# Editing a minibinder against a YCII-related domain

The target is a YCII-related domain-containing protein from Bacteroidota.

Target sequence: MKIKMFAGVLICCTTGFYANVAAQEINKNYDEKLAKELHADAYGMKTYVLAILKTGTEKGFSKAKQDSVFSGHMLNIGKLVKDGKLVVAGPMSKNTNNYRGIFILDVPTISEAEELVRTDPAIQAKLLDVELYIWYGSAALKETLKIHSKIEKQSH

Starting binder sequence: QKSLAGKMDDASAEIAERYFKRFKKFIKKGLSGWQLMYARYLILYDFQEELEEKQKKNGEDDKDKIEDLAEQLKNFMLEELESSQ

The predicted pose of the binder on its target:
């Protein structure tokens, strides 16, 4: 009865080869449905547009006018977030470059980002200036918006 | 208009009062909590810019004083927000 040893050796060799190939292909934590929903590339990343907001050239407005325009600025941020176009917004502390804040816009091109920032009354009035850059970052950024509503204790 | 004068020189308190009044206007416009905190950064930036211009005009360069005054105004804005529930 010598037939069983020959078959056992053949099965071991083929199983070992297949397991090594399979282990190299996919991250075990990969969620294909979520990656597609977030438009992630194979590395979990995507293209956005970074807006750097700077002090603008308009110097002639009264303080009351400036405040009215900046109220509209903050309302427009809220609208762009609601429309799914703005995933990061934050003001900056006083600095030597006159950088006032950043946006990360969820659009793939500078031209689309220009259309979005033109809706901002502070940019329209030249109280803020904006520089736009293609930016490569985690596709997971949009999930921060869902989490934000869960960690904001005071909404008013 | 009196609470700021207790911790600042008179000239700085006068400037800070103007910026504090601007913050109170944002509260009245019904902005959300994060929008008000955003507005606080915009106001503090402009306040510090005005203090720096004043120092430059007077031949002064005291960054620590400007930072201390900005922290004081920051705290007054937080107290006002907390009291406006």
């Amino acid at each position: 009865m010598k037939i069983k040893m020959f078959a056992g050796v053949l099965i071991c060799c083929t199983t070992g080869f297949y397991a090594n190939v399979a282990a190299q292909e996919i991250n075990k934590n990969y969620d294909e449905k979520l990656a597609k929903e977030l438009h992630a590339d194979a590395y979990g990343m995507k293209t956005y547009v970074l807006a750097i907001l700077k002090t603008g050239t308009e110097k002639g407005f009264s303080k009351a006018k400036q405040d009215s325009v900046f109220s509209g600025h903050m309302l427009n941020i809220g609208k762009l977030v609601k429309d799914g176009k703005l995933v990061v917004a934050g003001p900056m502390s006083k600095n030597t470059n006159n950088y006032r804040g950043i946006f990360i816009l969820d659009v793939p091109t500078i031209s689309e980002a220009e259309e979005l920032v033109r809706t901002d009354p502070a940019i329209q009035a030249k109280l803020l200036d904006v520089e736009l850059y293609i930016w490569y970052g985690s596709a997971a950024l949009k999930e921060t918006l869902k989490i934000h509503s869960k960690i904001e204790k005071q909404s008013h | 208009q009196k609470s700021l004068a207790g911790k600042m020189d008179d000239a700085s308190a006068e400037i800070a009062e103007r910026y504090f009044k601007r913050f109170k206007k944002f509260i009245k416009k019904g902005l959300s909590g994060w929008q008000l905190m955003y507005a606080r950064y915009l106001i503090l930036y402009d306040f510090q810019e005005e203090l720096e211009e004043k120092q430059k005009k007077n031949g002064e360069d005291d960054k620590d004083k400007i930072e201390d005054l900005a922290e004081q105004l920051k705290n007054f804005m937080l107290e006002e927000l907390e009291s406006s529930q």

All structures and binding effects here are computed predictions that still need testing by experiment.

## Step 1: Position 45

The edit is Y to R at position 45, in the binder's third helix, where the tyrosine lies against target S93, K94 and R100. For binding to the target, this is predicted to be harmful, so the starting design stays. The arginine hydrogen-bonds to the backbone of target M92 and Y99, but brings its positive charge close to target R100. That repulsion probably outweighs the new bonds.

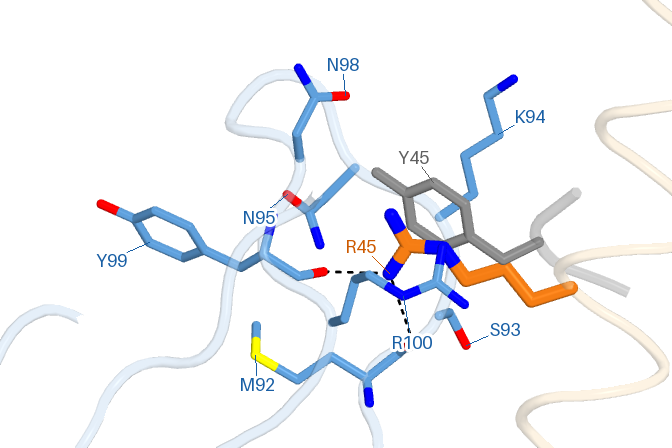
Y to R at position 45, with the old side chain gray, the new one orange, and target residues including K94 and R100 blue. In every panel, a dashed line is a polar contact in that particular model; only those that persist from model to model count as bonds in the text.

## Step 2: Positions 33 and 45

This step pairs G to S at position 33 with Y to E at position 45. The glycine shares a backbone hydrogen bond with target S155, and the tyrosine rests on target S93, K94 and R100. The variant is predicted to bind about as tightly as the starting design and is not kept. The serine bonds to the target backbone at H156 and the glutamate at K94. An acid may suit this basic patch well enough to offset losing the ring.

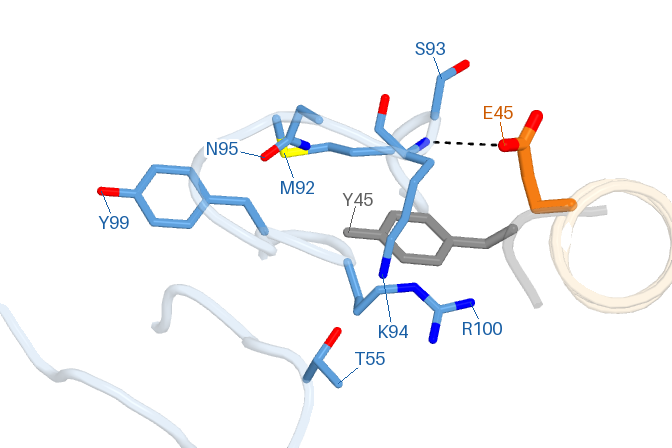
Y to E at position 45, beside target S93, K94 and R100.

## Step 3: Positions 45 and 46

Y to R at position 45 comes with D to E at position 46. Both original residues meet target R100, the aspartate through a salt bridge. When these edits are introduced, the modelled complex is far weaker, and they are dropped. No reliable binding arrangement emerges, so contacts cannot explain the loss, though charge repulsion may again contribute.

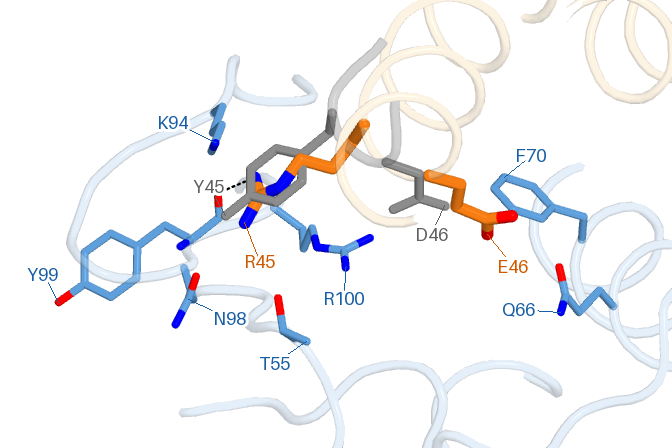
Y to R at position 45 and D to E at position 46, with target K94 and R100.

## Step 4: Positions 35 and 38

The edits are Q to V at position 35 and Y to I at position 38. The glutamine bonds to the backbone of target M74, while the tyrosine nestles among target M74, I77, G90 and P91. As far as predicted binding goes, the pair is severely detrimental and is discarded. The binder cannot be placed with confidence. Two shorter, beta-branched residues could both underfill the site and destabilize the third helix.

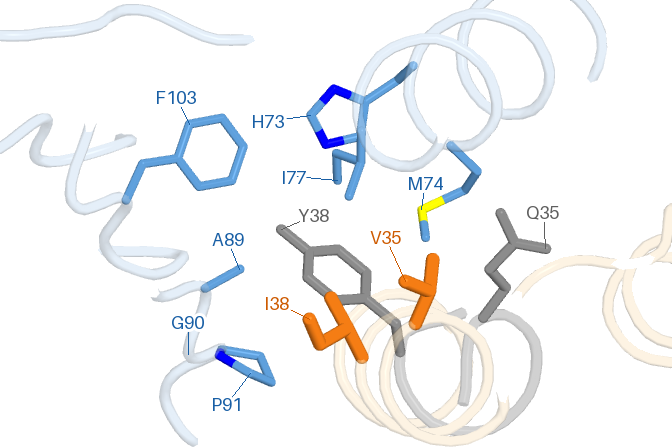
Q to V at position 35 and Y to I at position 38, with target M74, I77 and P91.

## Step 5: Positions 26 and 31

F to L at position 26, in the second helix, accompanies L to F at position 31, in the following loop. The original phenylalanine covers target F70, S71 and M74; the leucine only grazes target M74, L75 and H156. For binding, the swap is predicted to be beneficial, and both edits carry forward. Binder L26 retains only target F70, but binder F31 now rests on target M74 and L75 and makes a backbone hydrogen bond to H156. The ring seems more useful on this nonpolar patch, although neither edit is tested alone.

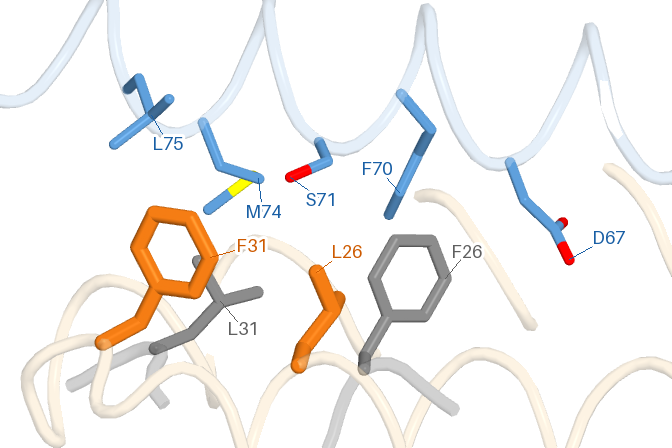
F to L at position 26 and L to F at position 31, along target F70, M74 and L75.

## Step 6: Positions 34 and 35

Next are W to V at position 34 and Q to I at position 35. The tryptophan spans target I77, V81 and H148, and the glutamine touches and hydrogen-bonds to target M74. This variant is expected to bind less tightly than the best design so far and is set aside. The isoleucine still meets target M74, but the valine reaches only H148, and bonds to target S155 and H73 disappear. Losing the broad indole surface is a likely cause.

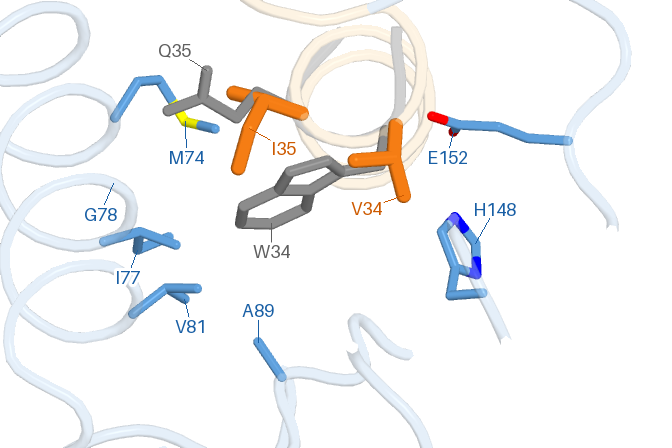
W to V at position 34 and Q to I at position 35, near target M74, V81 and H148.

## Step 7: Positions 33 and 35

G to H at position 33 and Q to V at position 35 replace residues that bond to the target backbone at S155 and M74, respectively. With these edits, the predicted complex is weaker, so neither stays. The histidine lies along target Q154 to H156 and the valine touches M74, but binder Y38 loses its hold on target H73. The added contacts may not repay a poorer fit along the helix.

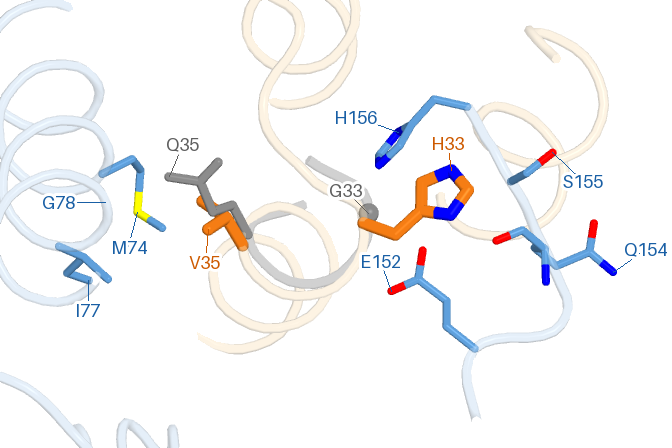
G to H at position 33 and Q to V at position 35, near target M74 and Q154 to H156.

## Step 8: Positions 7 and 41

K to L at position 7 changes a first-helix residue with no lasting target contact, while Y to G at position 41 removes a ring lying on target P91, M92 and S93. As far as computed binding goes, the pair is roughly neutral and is not adopted. The leucine makes no persistent contact either, and the glycine hardly reaches target P91. The ring appears dispensable, unless the leucine compensates indirectly.

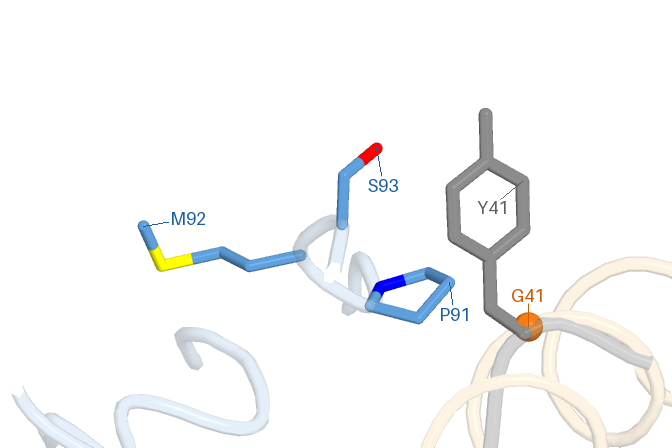
Y to G at position 41, opposite target P91, M92 and S93.

## Step 9: Positions 31 and 49

F to I at position 31 is combined with E to L at position 49. The phenylalanine sits on target M74 and L75, the glutamate against target K94. For predicted binding, the edits are essentially inconsequential and are left behind. Both replacements preserve that packing, which may explain the tolerance, although position 31 loses its backbone bond to target H156.

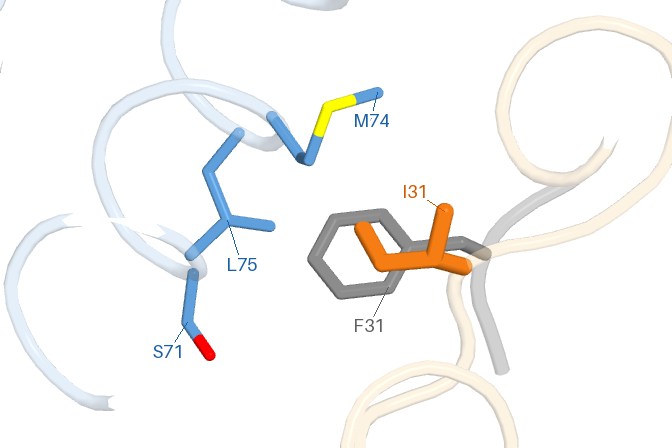
F to I at position 31, beside target S71, M74 and L75.

## Step 10: Positions 34 and 46

W to S at position 34 removes the ring from target I77, V81 and H148, and D to E at position 46 lengthens the acid paired with target R100. The variant is predicted to bind less tightly than the best design so far and is rejected. Both new residues only brush the target. Binder E49 picks up a salt bridge to target R100, so the missing tryptophan may be the greater cost.

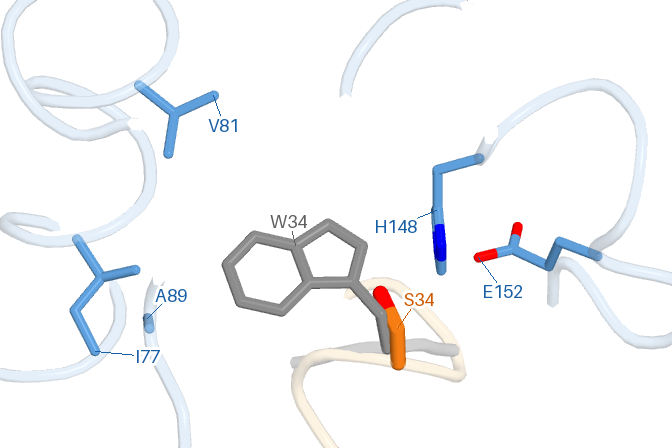
W to S at position 34, with target I77, V81 and H148.

## Step 11: Positions 41 and 46

The edits are Y to F at position 41, which lies on target P91 to S93, and D to S at position 46, the salt-bridge partner of target R100. When they are introduced, the modelled complex is about as tight as before, and neither is retained. The phenylalanine covers the same residues and the serine hydrogen-bonds to target R100, suggesting that the tyrosine hydroxyl and the aspartate's charge are both optional.

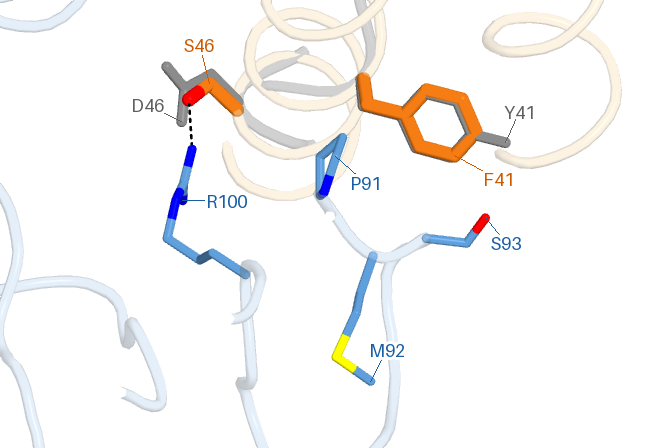
Y to F at position 41 and D to S at position 46, with target P91 to S93 and R100.

## Step 12: Position 42

L to M at position 42 alters a third-helix residue that touches target F70 and makes a backbone hydrogen bond to R100. As far as binding goes, the edit is predicted to be beneficial, and it joins the best design so far. The methionine preserves both interactions and also presses against target R100 and L128, while binder Y38 gains target F103. A longer, unbranched chain probably reaches space that leucine leaves empty.

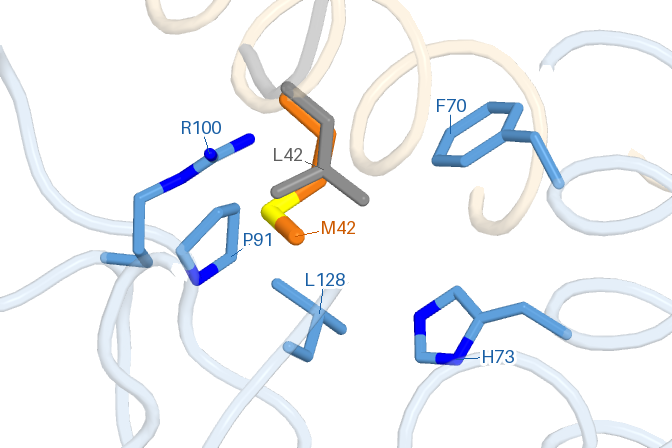
L to M at position 42, among target F70, R100 and L128.

## Step 13: Positions 34 and 35

W to L at position 34 and Q to G at position 35 shrink the residues contacting target I77, V81, H148 and M74. For binding, the computed effect is harmful, and both are dropped. The leucine keeps only target H148, and the glycine scarcely meets M74. Reduced packing is the likely reason, perhaps compounded by glycine loosening the helix.

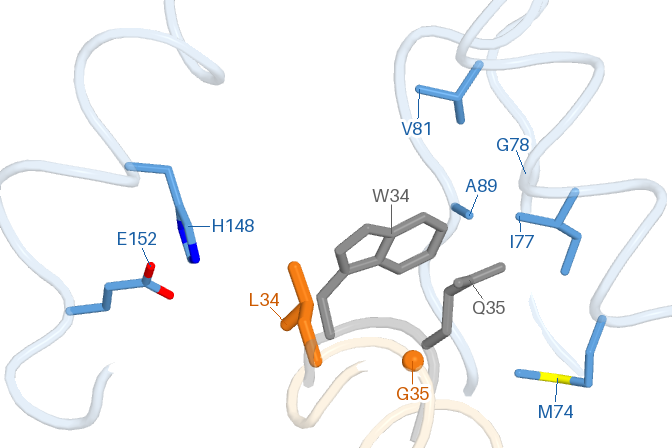
W to L at position 34 and Q to G at position 35, near target M74, I77 and H148.

## Step 14: Position 49

E to D at position 49 shortens an acid that now hydrogen-bonds to target T55, leans on K94 and pairs with R100. The variant is expected to bind about as tightly as the best design so far, which stays unchanged. The aspartate trades those contacts for a salt bridge to target K94, apparently an even exchange.

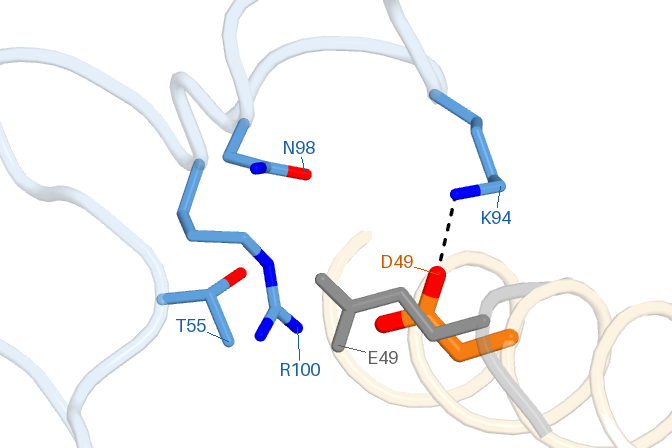
E to D at position 49, with target T55, K94 and R100.

## Step 15: Positions 34 and 35

Here W to V at position 34 is paired with Q to L at position 35, again replacing the ring on target I77, V81 and H148 and the amide bonded to M74. With these edits, the predicted complex is weaker, and they are discarded. The valine touches only target H148, the leucine meets I77, and binder G33 loses its backbone bond to target S155. A nonpolar neighbour apparently cannot make up for the tryptophan here.

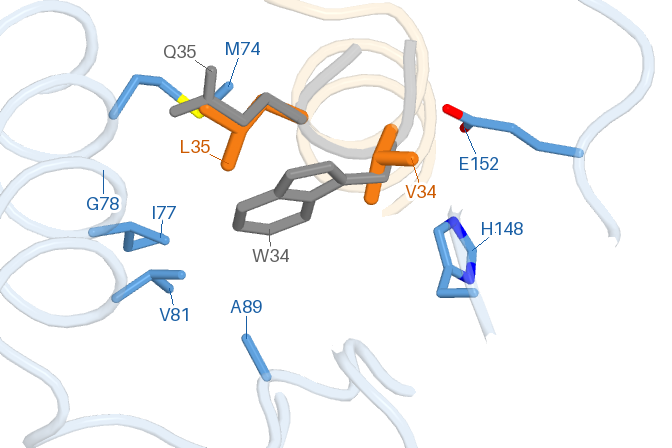
W to V at position 34 and Q to L at position 35, near target I77, V81 and H148.

## Step 16: Positions 46 and 49

D to Q at position 46 and E to N at position 49 neutralize two acids that pair with target R100. As far as modelled binding goes, this is about neutral, and the acids stay. The glutamine hydrogen-bonds to target Q66, the asparagine to K94, and binder Y45 to the backbone of target N95. These bonds plausibly stand in for the salt bridges.

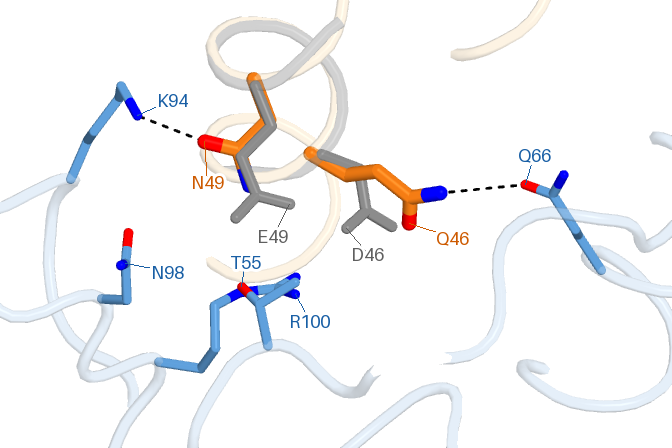
D to Q at position 46 and E to N at position 49, with target Q66, K94 and R100.

## Step 17: Positions 22 and 49

R to F at position 22, in the second helix, comes with E to D at position 49. The arginine lies on target F70 and pairs with D67; the glutamate contacts target T55, K94 and R100. For predicted binding, the edits make little difference and are not kept. The phenylalanine still covers target D67 and F70, and the aspartate pairs with K94. Packing may matter more than charge at position 22.

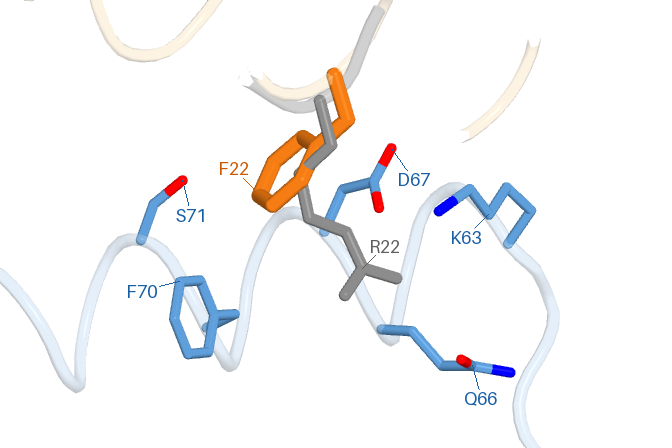
R to F at position 22, beside target D67 and F70.

## Step 18: Positions 29 and 35

The edits are K to M at position 29, in the second helix, and Q to M at position 35. The lysine only skims target S71, while the glutamine touches target M74 and bonds to its backbone. The variant is predicted to bind more tightly than the best design so far, and both edits are kept. Binder M29 settles on target S71 and L75, and binder M35 stretches across target M74, I77 and G78. Wider nonpolar coverage probably outweighs the lost hydrogen bond, though the credit cannot be divided between the edits.

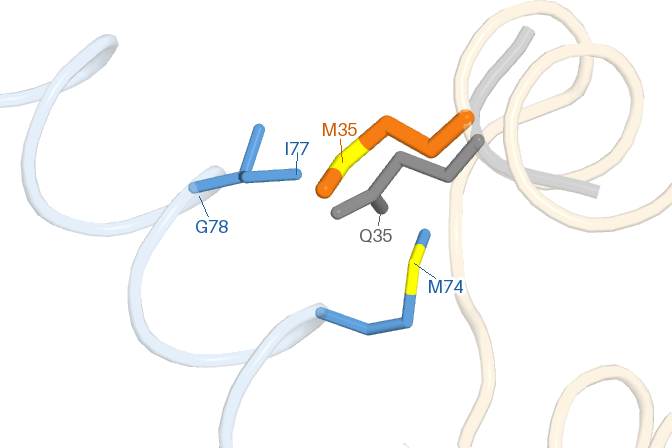
Q to M at position 35, against target M74, I77 and G78.

## What this target wants from a binder

The best design overall carries L26, M29, F31, M35 and M42, and is predicted to bind far better than the start, with a confidently modelled interface.

Final binder sequence: QKSLAGKMDDASAEIAERYFKRFKKLIKMGFSGWMLMYARYMILYDFQEELEEKQKKNGEDDKDKIEDLAEQLKNFMLEELESSQ

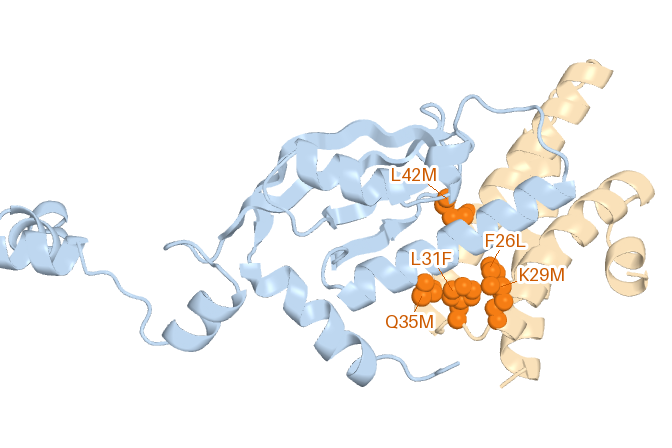
The final complex, with the target pale blue, the binder pale orange, and side chains that differ from the start as orange spheres.

The predictions favor broad nonpolar coverage of the target helix from F70 to V81. On the binder, that means methionine at position 42, the only improvement traced to a single edit, and long, flexible hydrophobic chains at positions 29 and 35. Leucine at 26 works together with phenylalanine at 31, where isoleucine also seems tolerated.

They also favor keeping the large aromatics, binder W34 against target V81, A89 and H148, and binder Y38 among target H73, M74, I77 and P91. Every variant replacing either has weaker predicted binding, although each carries a second edit.

Binder positions 22, 41, 46 and 49 look more forgiving, and their individual salt bridges or ring contacts appear replaceable. The predictions argue against arginine at binder position 45, beside target R100, and against shrinking positions 34 and 38. Glycine or beta-branched residues at binder position 35, histidine at 33 and glutamate at 46 also deserve caution, since they appear only in variants predicted to bind more weakly, though never on their own.